# Tuning an antibody against acyloxyacyl hydrolase

The target is acyloxyacyl hydrolase from Chlorobiaceae, possibly just one domain of it: MKKKFLRFFTTLLFVCSFIPGKLNAAPTATHDGVYLDEIAIGSGYAWGHLKFSEADYNAVPIFARFGFNMNSVFGMKESKSTLQLALEPFCNPVTEPDSGVETGLNVFIRYLQPVAPSVKLVGEIGSGPMYLSINSAEQGKAGFNFLNQFGLGAQVAVSPKSAITVGYRFRHLSNAGTSEPNRGINSNAVVVSYSLLY

The starting antibody Fv has a heavy chain (HC) and a light chain (LC), each numbered sequentially: VH: QVQLQQPGAELVKPGASVRLSCKASGYTFTLYNMYWVRQRPGQGLQSIGGIDPSNGITNFNERFKTKATLTVDKSSSIAYLQLNSLTSEDSAVYYCTRVNTRGYEIGFAYWGQGTLVTVSA VL: DIQMTQTTSSLSASLGDRVTISCRASQDISNFLNWYQQKPDGTVKLLIYYTNELQSGVSSRFSGSGSGTDYSLTIKNLEQEDIATYFCQQLLTFSSTFGGGTKLEIK

Here is the predicted structure of the unmutated complex.
Amino acid sequence: MKKKFLRFFTTLLFVCSFIPGKLNAAPTATHDGVYLDEIAIGSGYAWGHLKFSEADYNAVPIFARFGFNMNSVFGMKESKSTLQLALEPFCNPVTEPDSGVETGLNVFIRYLQPVAPSVKLVGEIGSGPMYLSINSAEQGKAGFNFLNQFGLGAQVAVSPKSAITVGYRFRHLSNAGTSEPNRGINSNAVVVSYSLLY
Amino acid sequence: QVQLQQPGAELVKPGASVRLSCKASGYTFTLYNMYWVRQRPGQGLQSIGGIDPSNGITNFNERFKTKATLTVDKSSSIAYLQLNSLTSEDSAVYYCTRVNTRGYEIGFAYWGQGTLVTVSA
Amino acid sequence: DIQMTQTTSSLSASLGDRVTISCRASQDISNFLNWYQQKPDGTVKLLIYYTNELQSGVSSRFSGSGSGTDYSLTIKNLEQEDIATYFCQQLLTFSSTFGGGTKLEIK
Repeated sequence: MKKKFLRFFTTLLFVCSFIPGKLNAAPTATHDGVYLDEIAIGSGYAWGHLKFSEADYNAVPIFARFGFNMNSVFGMKESKSTLQLALEPFCNPVTEPDSGVETGLNVFIRYLQPVAPSVKLVGEIGSGPMYLSINSAEQGKAGFNFLNQFGLGAQVAVSPKSAITVGYRFRHLSNAGTSEPNRGINSNAVVVSYSLLY
Repeated sequence: QVQLQQPGAELVKPGASVRLSCKASGYTFTLYNMYWVRQRPGQGLQSIGGIDPSNGITNFNERFKTKATLTVDKSSSIAYLQLNSLTSEDSAVYYCTRVNTRGYEIGFAYWGQGTLVTVSA
Repeated sequence: DIQMTQTTSSLSASLGDRVTISCRASQDISNFLNWYQQKPDGTVKLLIYYTNELQSGVSSRFSGSGSGTDYSLTIKNLEQEDIATYFCQQLLTFSSTFGGGTKLEIK
């Protein structure tokens, strides 16, 4: 087992253990500490082109989001903008170049900026460990990778407690040099999610 | 429980100014925008504008940009509407109202009882 | 600003009736349309938001429908307490506007 891989998982487990025990419900509108403000499910379509094999890379994102409001940590307790730490477990079928799966956990930093009464713009950046089940000239045998993502979108509230988010994500799949080859797989995605807001 | 308390009436003279208050309770004042709505006798509702209590940023319907000023006192959870250069056409009931959603503005769910402003010599 | 029109200013109906109140926007408001009830004493209450979503604590006798520029509020099994004026509101933009209102009276 590579030492870089083990240290990454140890760090990720430590970050996940930081989640406070206040996840059962949002009571009256308290702002103390980090709190769960969003649970979502989402899907979409990802498409790219493999630069060495010159084949298409297509996948279907399927993910959940557990969003934690970080405003108190950043001195933003009275802001209408949200700085969110989000955990997104995913299991994304790959349809090109071969049938397979991308499965893992992304951690995102998300910024939500109100721009209309029912609309916030979303900017997001994330990374996390994943397993890619297909072989490729770009990443070698099926195995460990990181899925790195940058995104922009809009969240539209459809009730006091729910919203729909539509967004674009640029995706970079890489193993960060933990094995060879590591040429990277880039893709684009359109994603849609349905959220419960807390 | 969310409550918005307004004085019942104000009698003012033409040309004067008046400052109407809206005391908020039962929620965290700075998390929700506050709006003001006017209703002249026998007329419908007119939105005046709103204020974000956390930073004091306002928005106004064009008709009211020079007539009205919105402010808040965060420490006492009071929103204020100041009306300037009053005429008889400003005689109306003035409501404060709060949006229904933290971070979004989907509907005006909580309303004050309204303040009747009468402008007469 | 977006103009909201309620062409019917007054409507009479009997207890138990089903009534429909119409509202038209001067442009497409993408279902960001709310309905309010104002009782004769001046009390205002949100009934419906986002075209057809019932506000918490509001009777299921109220329902909304519409899209684009044309919207309506329906009241089923009309009751005495429904004597009020009903306003539509667009909240697509922060510069929100209301319709002129429709006064509902019981025969």

All structures here are computed, and each change in binding reflects a model's assessment of the predicted interface rather than a measurement.

## The light chain and CDR-H3

What happens with glutamine in place of LC Tyr50 and tyrosine in place of LC Phe94? Predicted binding is improved. Gln50 keeps the old contact with target Val158 and adds a hydrogen bond to the backbone of target Ala157. Tyr94 still lies against target Val115, Ala116 and Pro117, while its hydroxyl allows a hydrogen bond to the Ala116 backbone. Satisfying backbone groups without giving up packing probably helps, though either swap could be responsible. This variant becomes the reference, the design that later trials build on and are compared with.

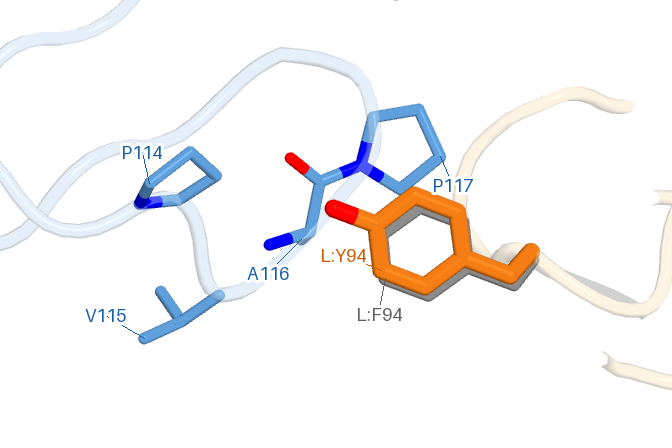
Tyrosine in place of LC Phe94 beside target Val115, Ala116 and Pro117, with the old side chain gray, the new one orange and the target's residues blue. Here and below, any dashes link polar atoms that lie close in one sampled model; the text goes by what most predictions agree on, which may be fewer bonds.

How about aspartate in place of HC Glu105 and glycine in place of LC Thr93? Predicted binding is essentially unchanged. Like glutamate, Asp105 rests against target Pro117 and bonds to it backbone to backbone, which needs no particular side-chain length. LC position 93 only grazes Pro117 either way. Elsewhere, HC Asp52 loses a salt bridge to target Lys80. Neither swap is kept.

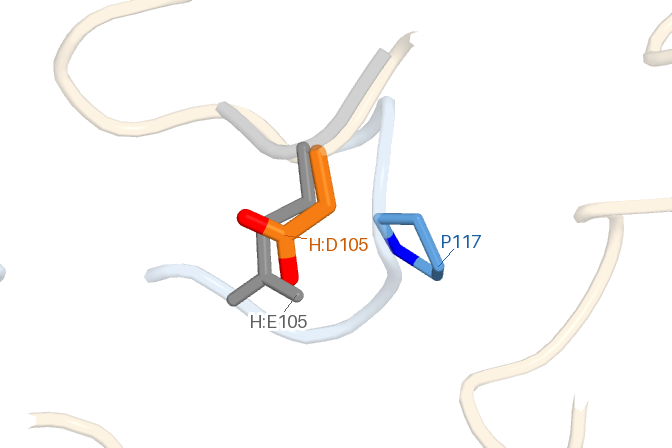
Aspartate in place of HC Glu105, next to target Pro117.

What if aspartate in place of HC Glu105 comes with leucine in place of HC Ile106? This pair improves predicted binding, and both swaps join the reference. Asp105 again preserves the contacts with target Pro117. Ile106 touched target Ala157, Ser159 and Pro160, whereas Leu106 keeps only Pro160, and HC Ser54 slips away from target Glu78. The previous trial hints that leucine is the useful change, but the contacts do not explain the gain.

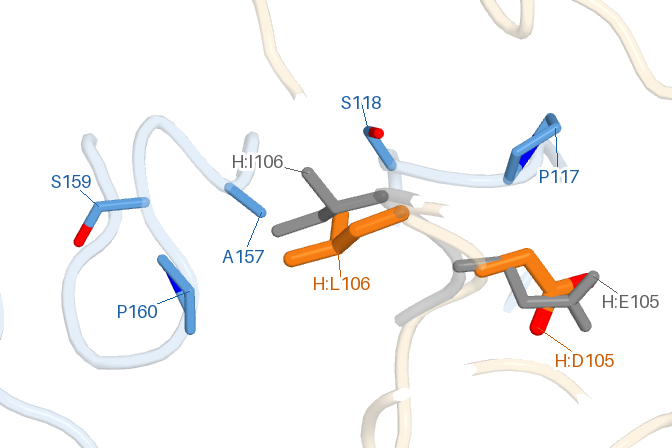
Leucine in place of HC Ile106 and aspartate in place of HC Glu105, with target Pro117, Ala157, Ser159 and Pro160.

## CDR-H1 and the target's loops

How does the design fare with lysine in place of HC Leu31 and tyrosine back in place of LC Gln50? Predicted binding is sharply reduced. Leu31 nestled against target Ala29, Thr30 and Glu78, and lysine trades that for a hydrogen bond to the backbone of target Lys77. Tyr50 touches target Val158 but lacks glutamine's bond to target Ala157. HC Arg102 also loses its bond to the Ala29 backbone. With both chains giving something up, the cause is hard to assign, and the reference stays.

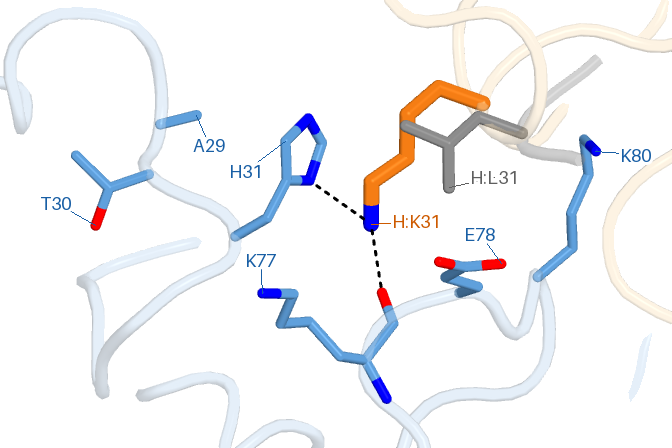
Lysine in place of HC Leu31, among target Ala29, Thr30, Lys77 and Glu78.

What comes of serine in place of HC Asn33 and lysine in place of HC Leu106? Predicted binding falls steeply, and the swaps are dropped. The model cannot place this antibody reliably, so its contacts are unknown. In the reference, Asn33 only brushes target Lys80, while Leu106 meets target Pro160. Putting a charge against that nonpolar ring is a plausible cause, though this trial does not isolate it.

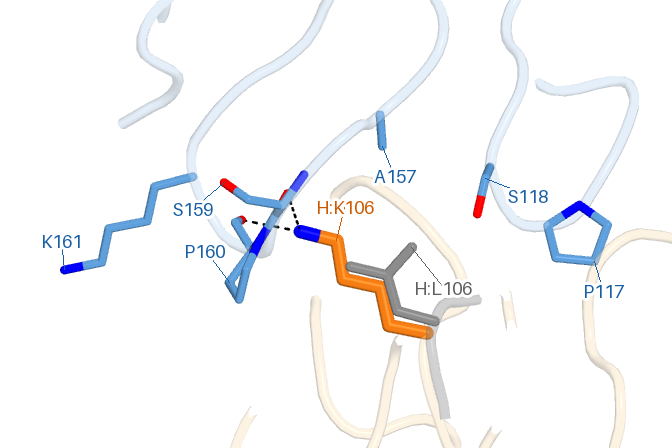
Lysine in place of HC Leu106, shown with target Ala157, Ser159 and Pro160.

Does anything shift with arginine in place of HC Tyr32 and tyrosine in place of HC Ser54? Predicted binding holds about steady. Position 32 stays at the fringe of target Lys80. Tyr54 leans on target Glu78 and Ser79, which serine only skimmed, but covering more of this polar loop brings no evident benefit. The reference stands.

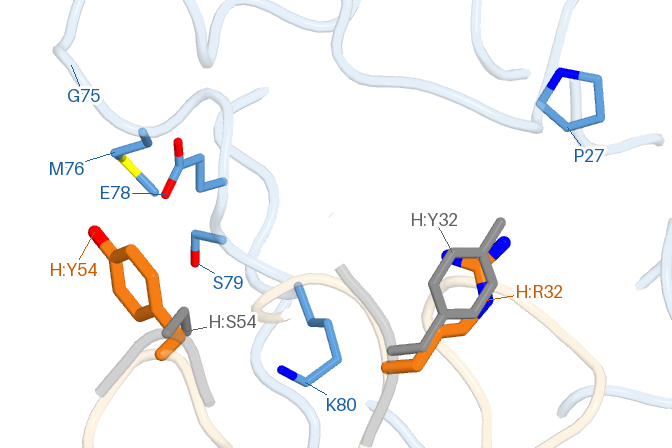
Tyrosine in place of HC Ser54 and arginine in place of HC Tyr32, near target Glu78, Ser79 and Lys80.

## CDR-H3 and the target's strands

What about asparagine in place of HC Gly103 and isoleucine in place of LC Tyr49? Predicted binding is improved, and both are carried forward. Gly103 made only glancing contact with target Lys80, Pro114 and Lys120, whereas Asn103 hydrogen-bonds to Lys120 through its own backbone. The starting glycine also made that bond, so asparagine may simply steady a suitable loop shape. Ile49, a framework residue, keeps tyrosine's contact with target Pro160 using a smaller nonpolar group. Either swap could contribute.

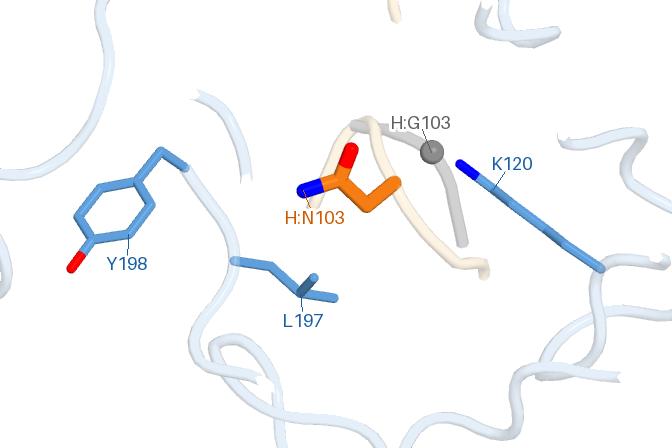
Asparagine in place of HC Gly103, with target Lys120, Leu197 and Tyr198.

What follows from aspartate in place of HC Tyr32 and valine in place of HC Tyr104? Predicted binding is greatly reduced, so the reference is retained. Tyr104 spread across target Ser118, Val119, Lys120, Gln155, Ala157 and Leu197, and hydrogen-bonded to Gln155. The short valine reaches only Ala157. Other contacts go too: HC Asn33 with target Lys80, LC Gln50 with target Ser159, and LC Glu53 with target Pro160. Position 32 remains marginal, so the missing Tyr104 ring is the likelier cause.

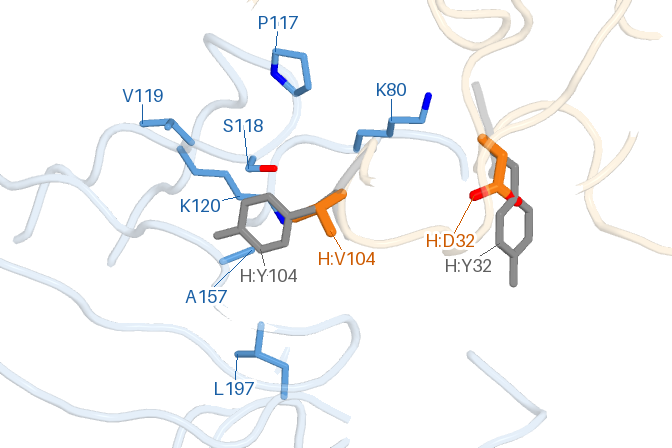
Valine in place of HC Tyr104 and aspartate in place of HC Tyr32, with target Lys80, Ser118, Lys120, Ala157 and Leu197.

And lysine in place of HC Ser54, with phenylalanine in place of HC Leu106? Predicted binding drops a long way, and neither is adopted. Lys54 touches target Glu78 as serine did, without forming a salt bridge. Leu106, by now settled against target Ser118, Ala157 and Pro160, gives way to a ring lying along Ala157 through Pro160. HC Asn33 and LC Gln50 gain hydrogen bonds, but HC Thr30 loses its bond to target Lys80, and Asn33 and HC Asp52 stop packing there. The bulkier ring may shift the antibody, or Lys54 may repel Lys80.

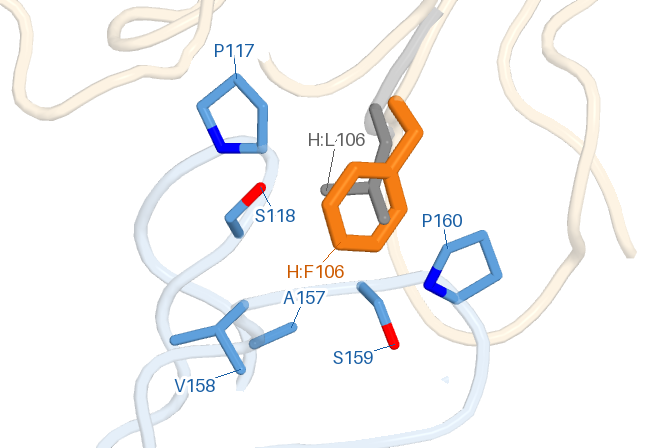
Phenylalanine in place of HC Leu106, alongside target Ser118 and Ala157 through Pro160.

What is the effect of serine in place of HC Arg102 and tyrosine back in place of LC Ile49? Predicted binding is reduced. Arginine's long side chain reached the backbone of target Ala29, while serine loses that hydrogen bond and merely skirts target Pro27 and Lys80. Tyr49 still meets target Pro160, but LC Glu53 no longer does, and HC Leu106 leaves target Ser118 and Ala157. A new backbone bond from HC Leu31 to Lys80 apparently cannot compensate. The reference keeps Arg102 and Ile49.

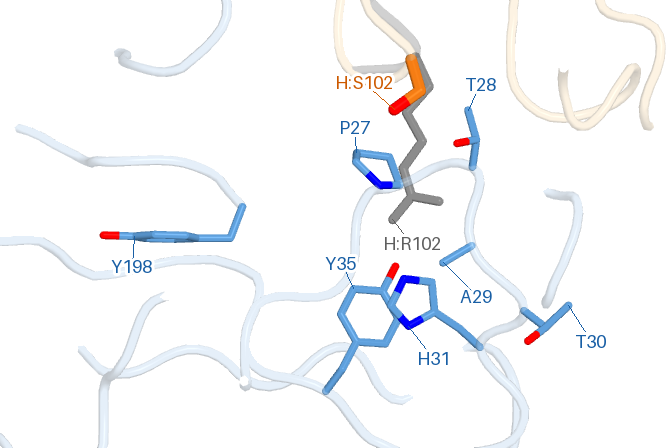
Serine in place of HC Arg102, near target Pro27 through His31.

## The rim of the interface

Does it matter if threonine stands in place of HC Ser54 and asparagine in place of LC Glu53? Predicted binding is about the same. Thr54 hydrogen-bonds to the backbone of target Glu78, where serine simply made contact, while Asn53 largely lets go of target Pro160. The effects may cancel, or both may be small. The swaps are set aside.

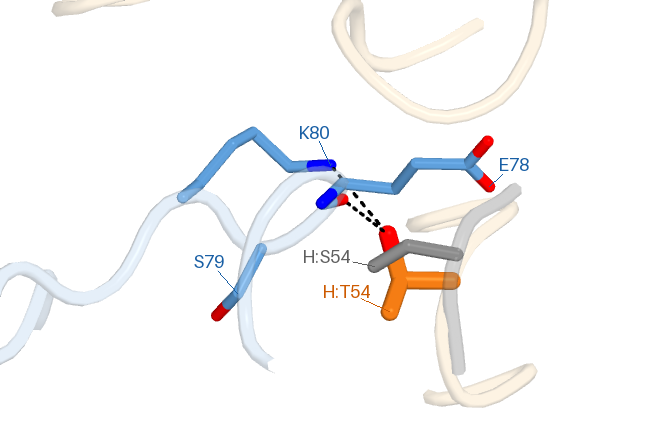
Threonine in place of HC Ser54, beside target Glu78, Ser79 and Lys80.

How about glutamate in place of HC Thr28 and asparagine in place of LC Thr93? The pair leaves predicted binding effectively unchanged, and the reference stays. Thr28 hardly reached target Ala29, and the longer glutamate rests on target Thr30. LC position 93 remains at the edge of target Pro117, while HC Asn33 loses contact with target Lys80. Both swapped sites seem too peripheral to matter much.

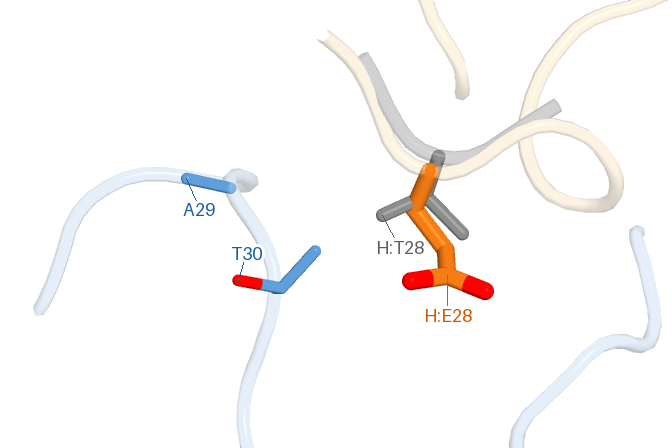
Glutamate in place of HC Thr28, with target Ala29 and Thr30.

## Where the two chains meet the target

What happens with tyrosine in place of HC Leu106 and aspartate in place of LC Tyr94? Predicted binding is heavily reduced, with no trustworthy docking arrangement, and the variant is discarded. Aspartate lacks the ring that covered target Val115, Ala116 and Pro117, and would bring a charge to that nonpolar patch. Tyrosine may also be too large for leucine's spot by target Ser118, Ala157 and Pro160. Both explanations are inferences from the reference.

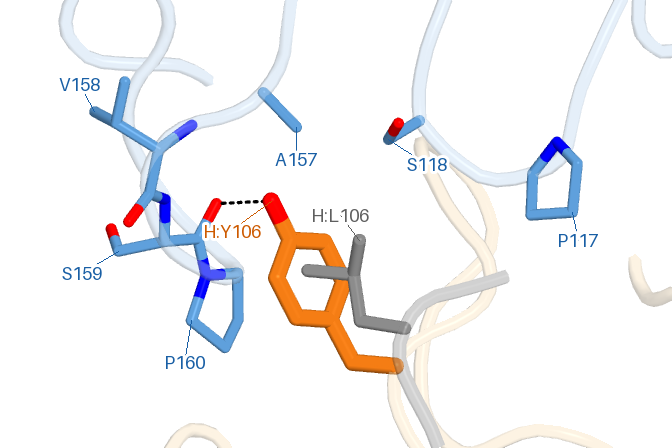
Tyrosine in place of HC Leu106, with target Ser118 and Ala157 through Pro160.

What about proline in place of HC Asn103 and tyrosine in place of LC Gln50? A large reduction in predicted binding follows. Proline has no backbone NH and constrains the loop; it touches target Lys120, but the hydrogen bond is gone. Tyr50 exchanges glutamine's bonds to the backbone of target Ala157 and Ser159 for a bond to Val158 and broader packing. Despite some new contacts elsewhere, HC Thr101 leaves target Pro160, and HC Leu106 leaves target Ser118 and Ala157. CDR-H3 probably sits less well, and neither swap is kept.

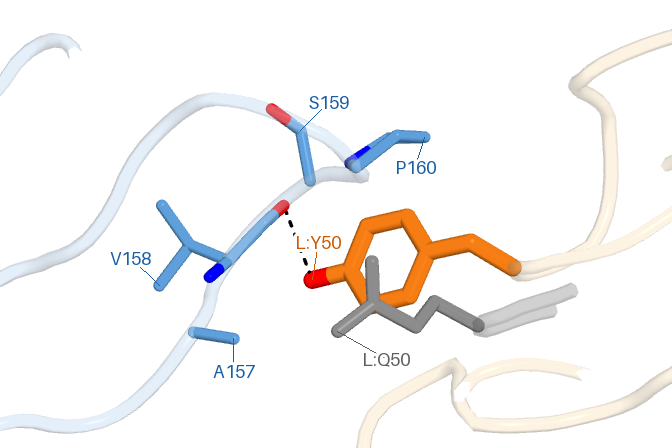
Tyrosine in place of LC Gln50, along target Ala157 through Pro160.

What results from lysine in place of HC Tyr104 and threonine in place of LC Leu91? Predicted binding is much reduced, and the model finds no dependable placement. Lysine lacks tyrosine's flat ring and would bring positive charge near target Lys120. Threonine offers less nonpolar surface for target Pro117, which Leu91 covered. The result echoes the valine trial at HC position 104, though either swap may contribute. The reference stays.

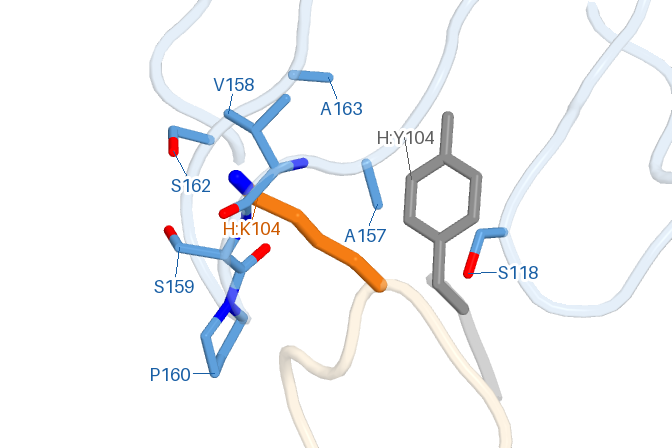
Lysine in place of HC Tyr104, with the variant overlaid on the earlier design's pose, near target Ser118 and Ala157 through Pro160.

## What this target wants

The best design carries HC Asn103, Asp105 and Leu106 with LC Ile49, Gln50 and Tyr94. Its predicted binding is greatly improved over the start, and its interface is modelled with confidence: VH: QVQLQQPGAELVKPGASVRLSCKASGYTFTLYNMYWVRQRPGQGLQSIGGIDPSNGITNFNERFKTKATLTVDKSSSIAYLQLNSLTSEDSAVYYCTRVNTRNYDLGFAYWGQGTLVTVSA VL: DIQMTQTTSSLSASLGDRVTISCRASQDISNFLNWYQQKPDGTVKLLIIQTNELQSGVSSRFSGSGSGTDYSLTIKNLEQEDIATYFCQQLLTYSSTFGGGTKLEIK

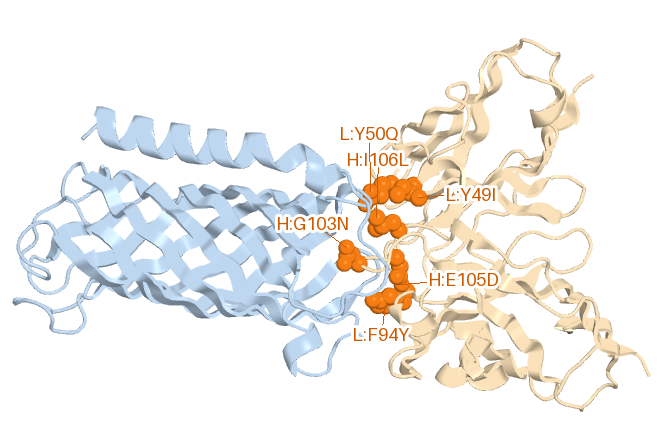
The final complex, with the target pale blue, the antibody pale orange and side chains that differ from the start as orange spheres.

Every swap was tested with a partner, so the lessons for single positions are inferences. The predictions favor tyrosine at HC 104, spanning the target's strands and bonding to Gln155, and a medium aliphatic residue at HC 106, by target Ala157 and Pro160. They also favor nonpolar cover for the target's prolines: LC Leu91 and Tyr94 at Pro117, and LC Ile49 at Pro160.

Around that core, the favored residues bond to the target's backbone: LC Gln50 to Ala157 and Ser159, LC Tyr94 to Ala116, and HC Arg102 to Ala29. HC Asn103 and Asp105 use their own backbones to engage target Lys120 and Pro117. On the loop side, HC Leu31 supplies packing and HC Asp52 pairs with target Lys80. HC 28 and LC 53 and 93 look tolerant, as do HC 32 and 54 for some substitutions.

The predictions argue against lysine or an aromatic ring at HC 106, valine or lysine at HC 104, and proline at HC 103. Lysine at HC 31, aspartate at LC 94 and a return to tyrosine at LC 50 also appear only in variants with reduced predicted binding. Extra contacts at the rim offer little on their own.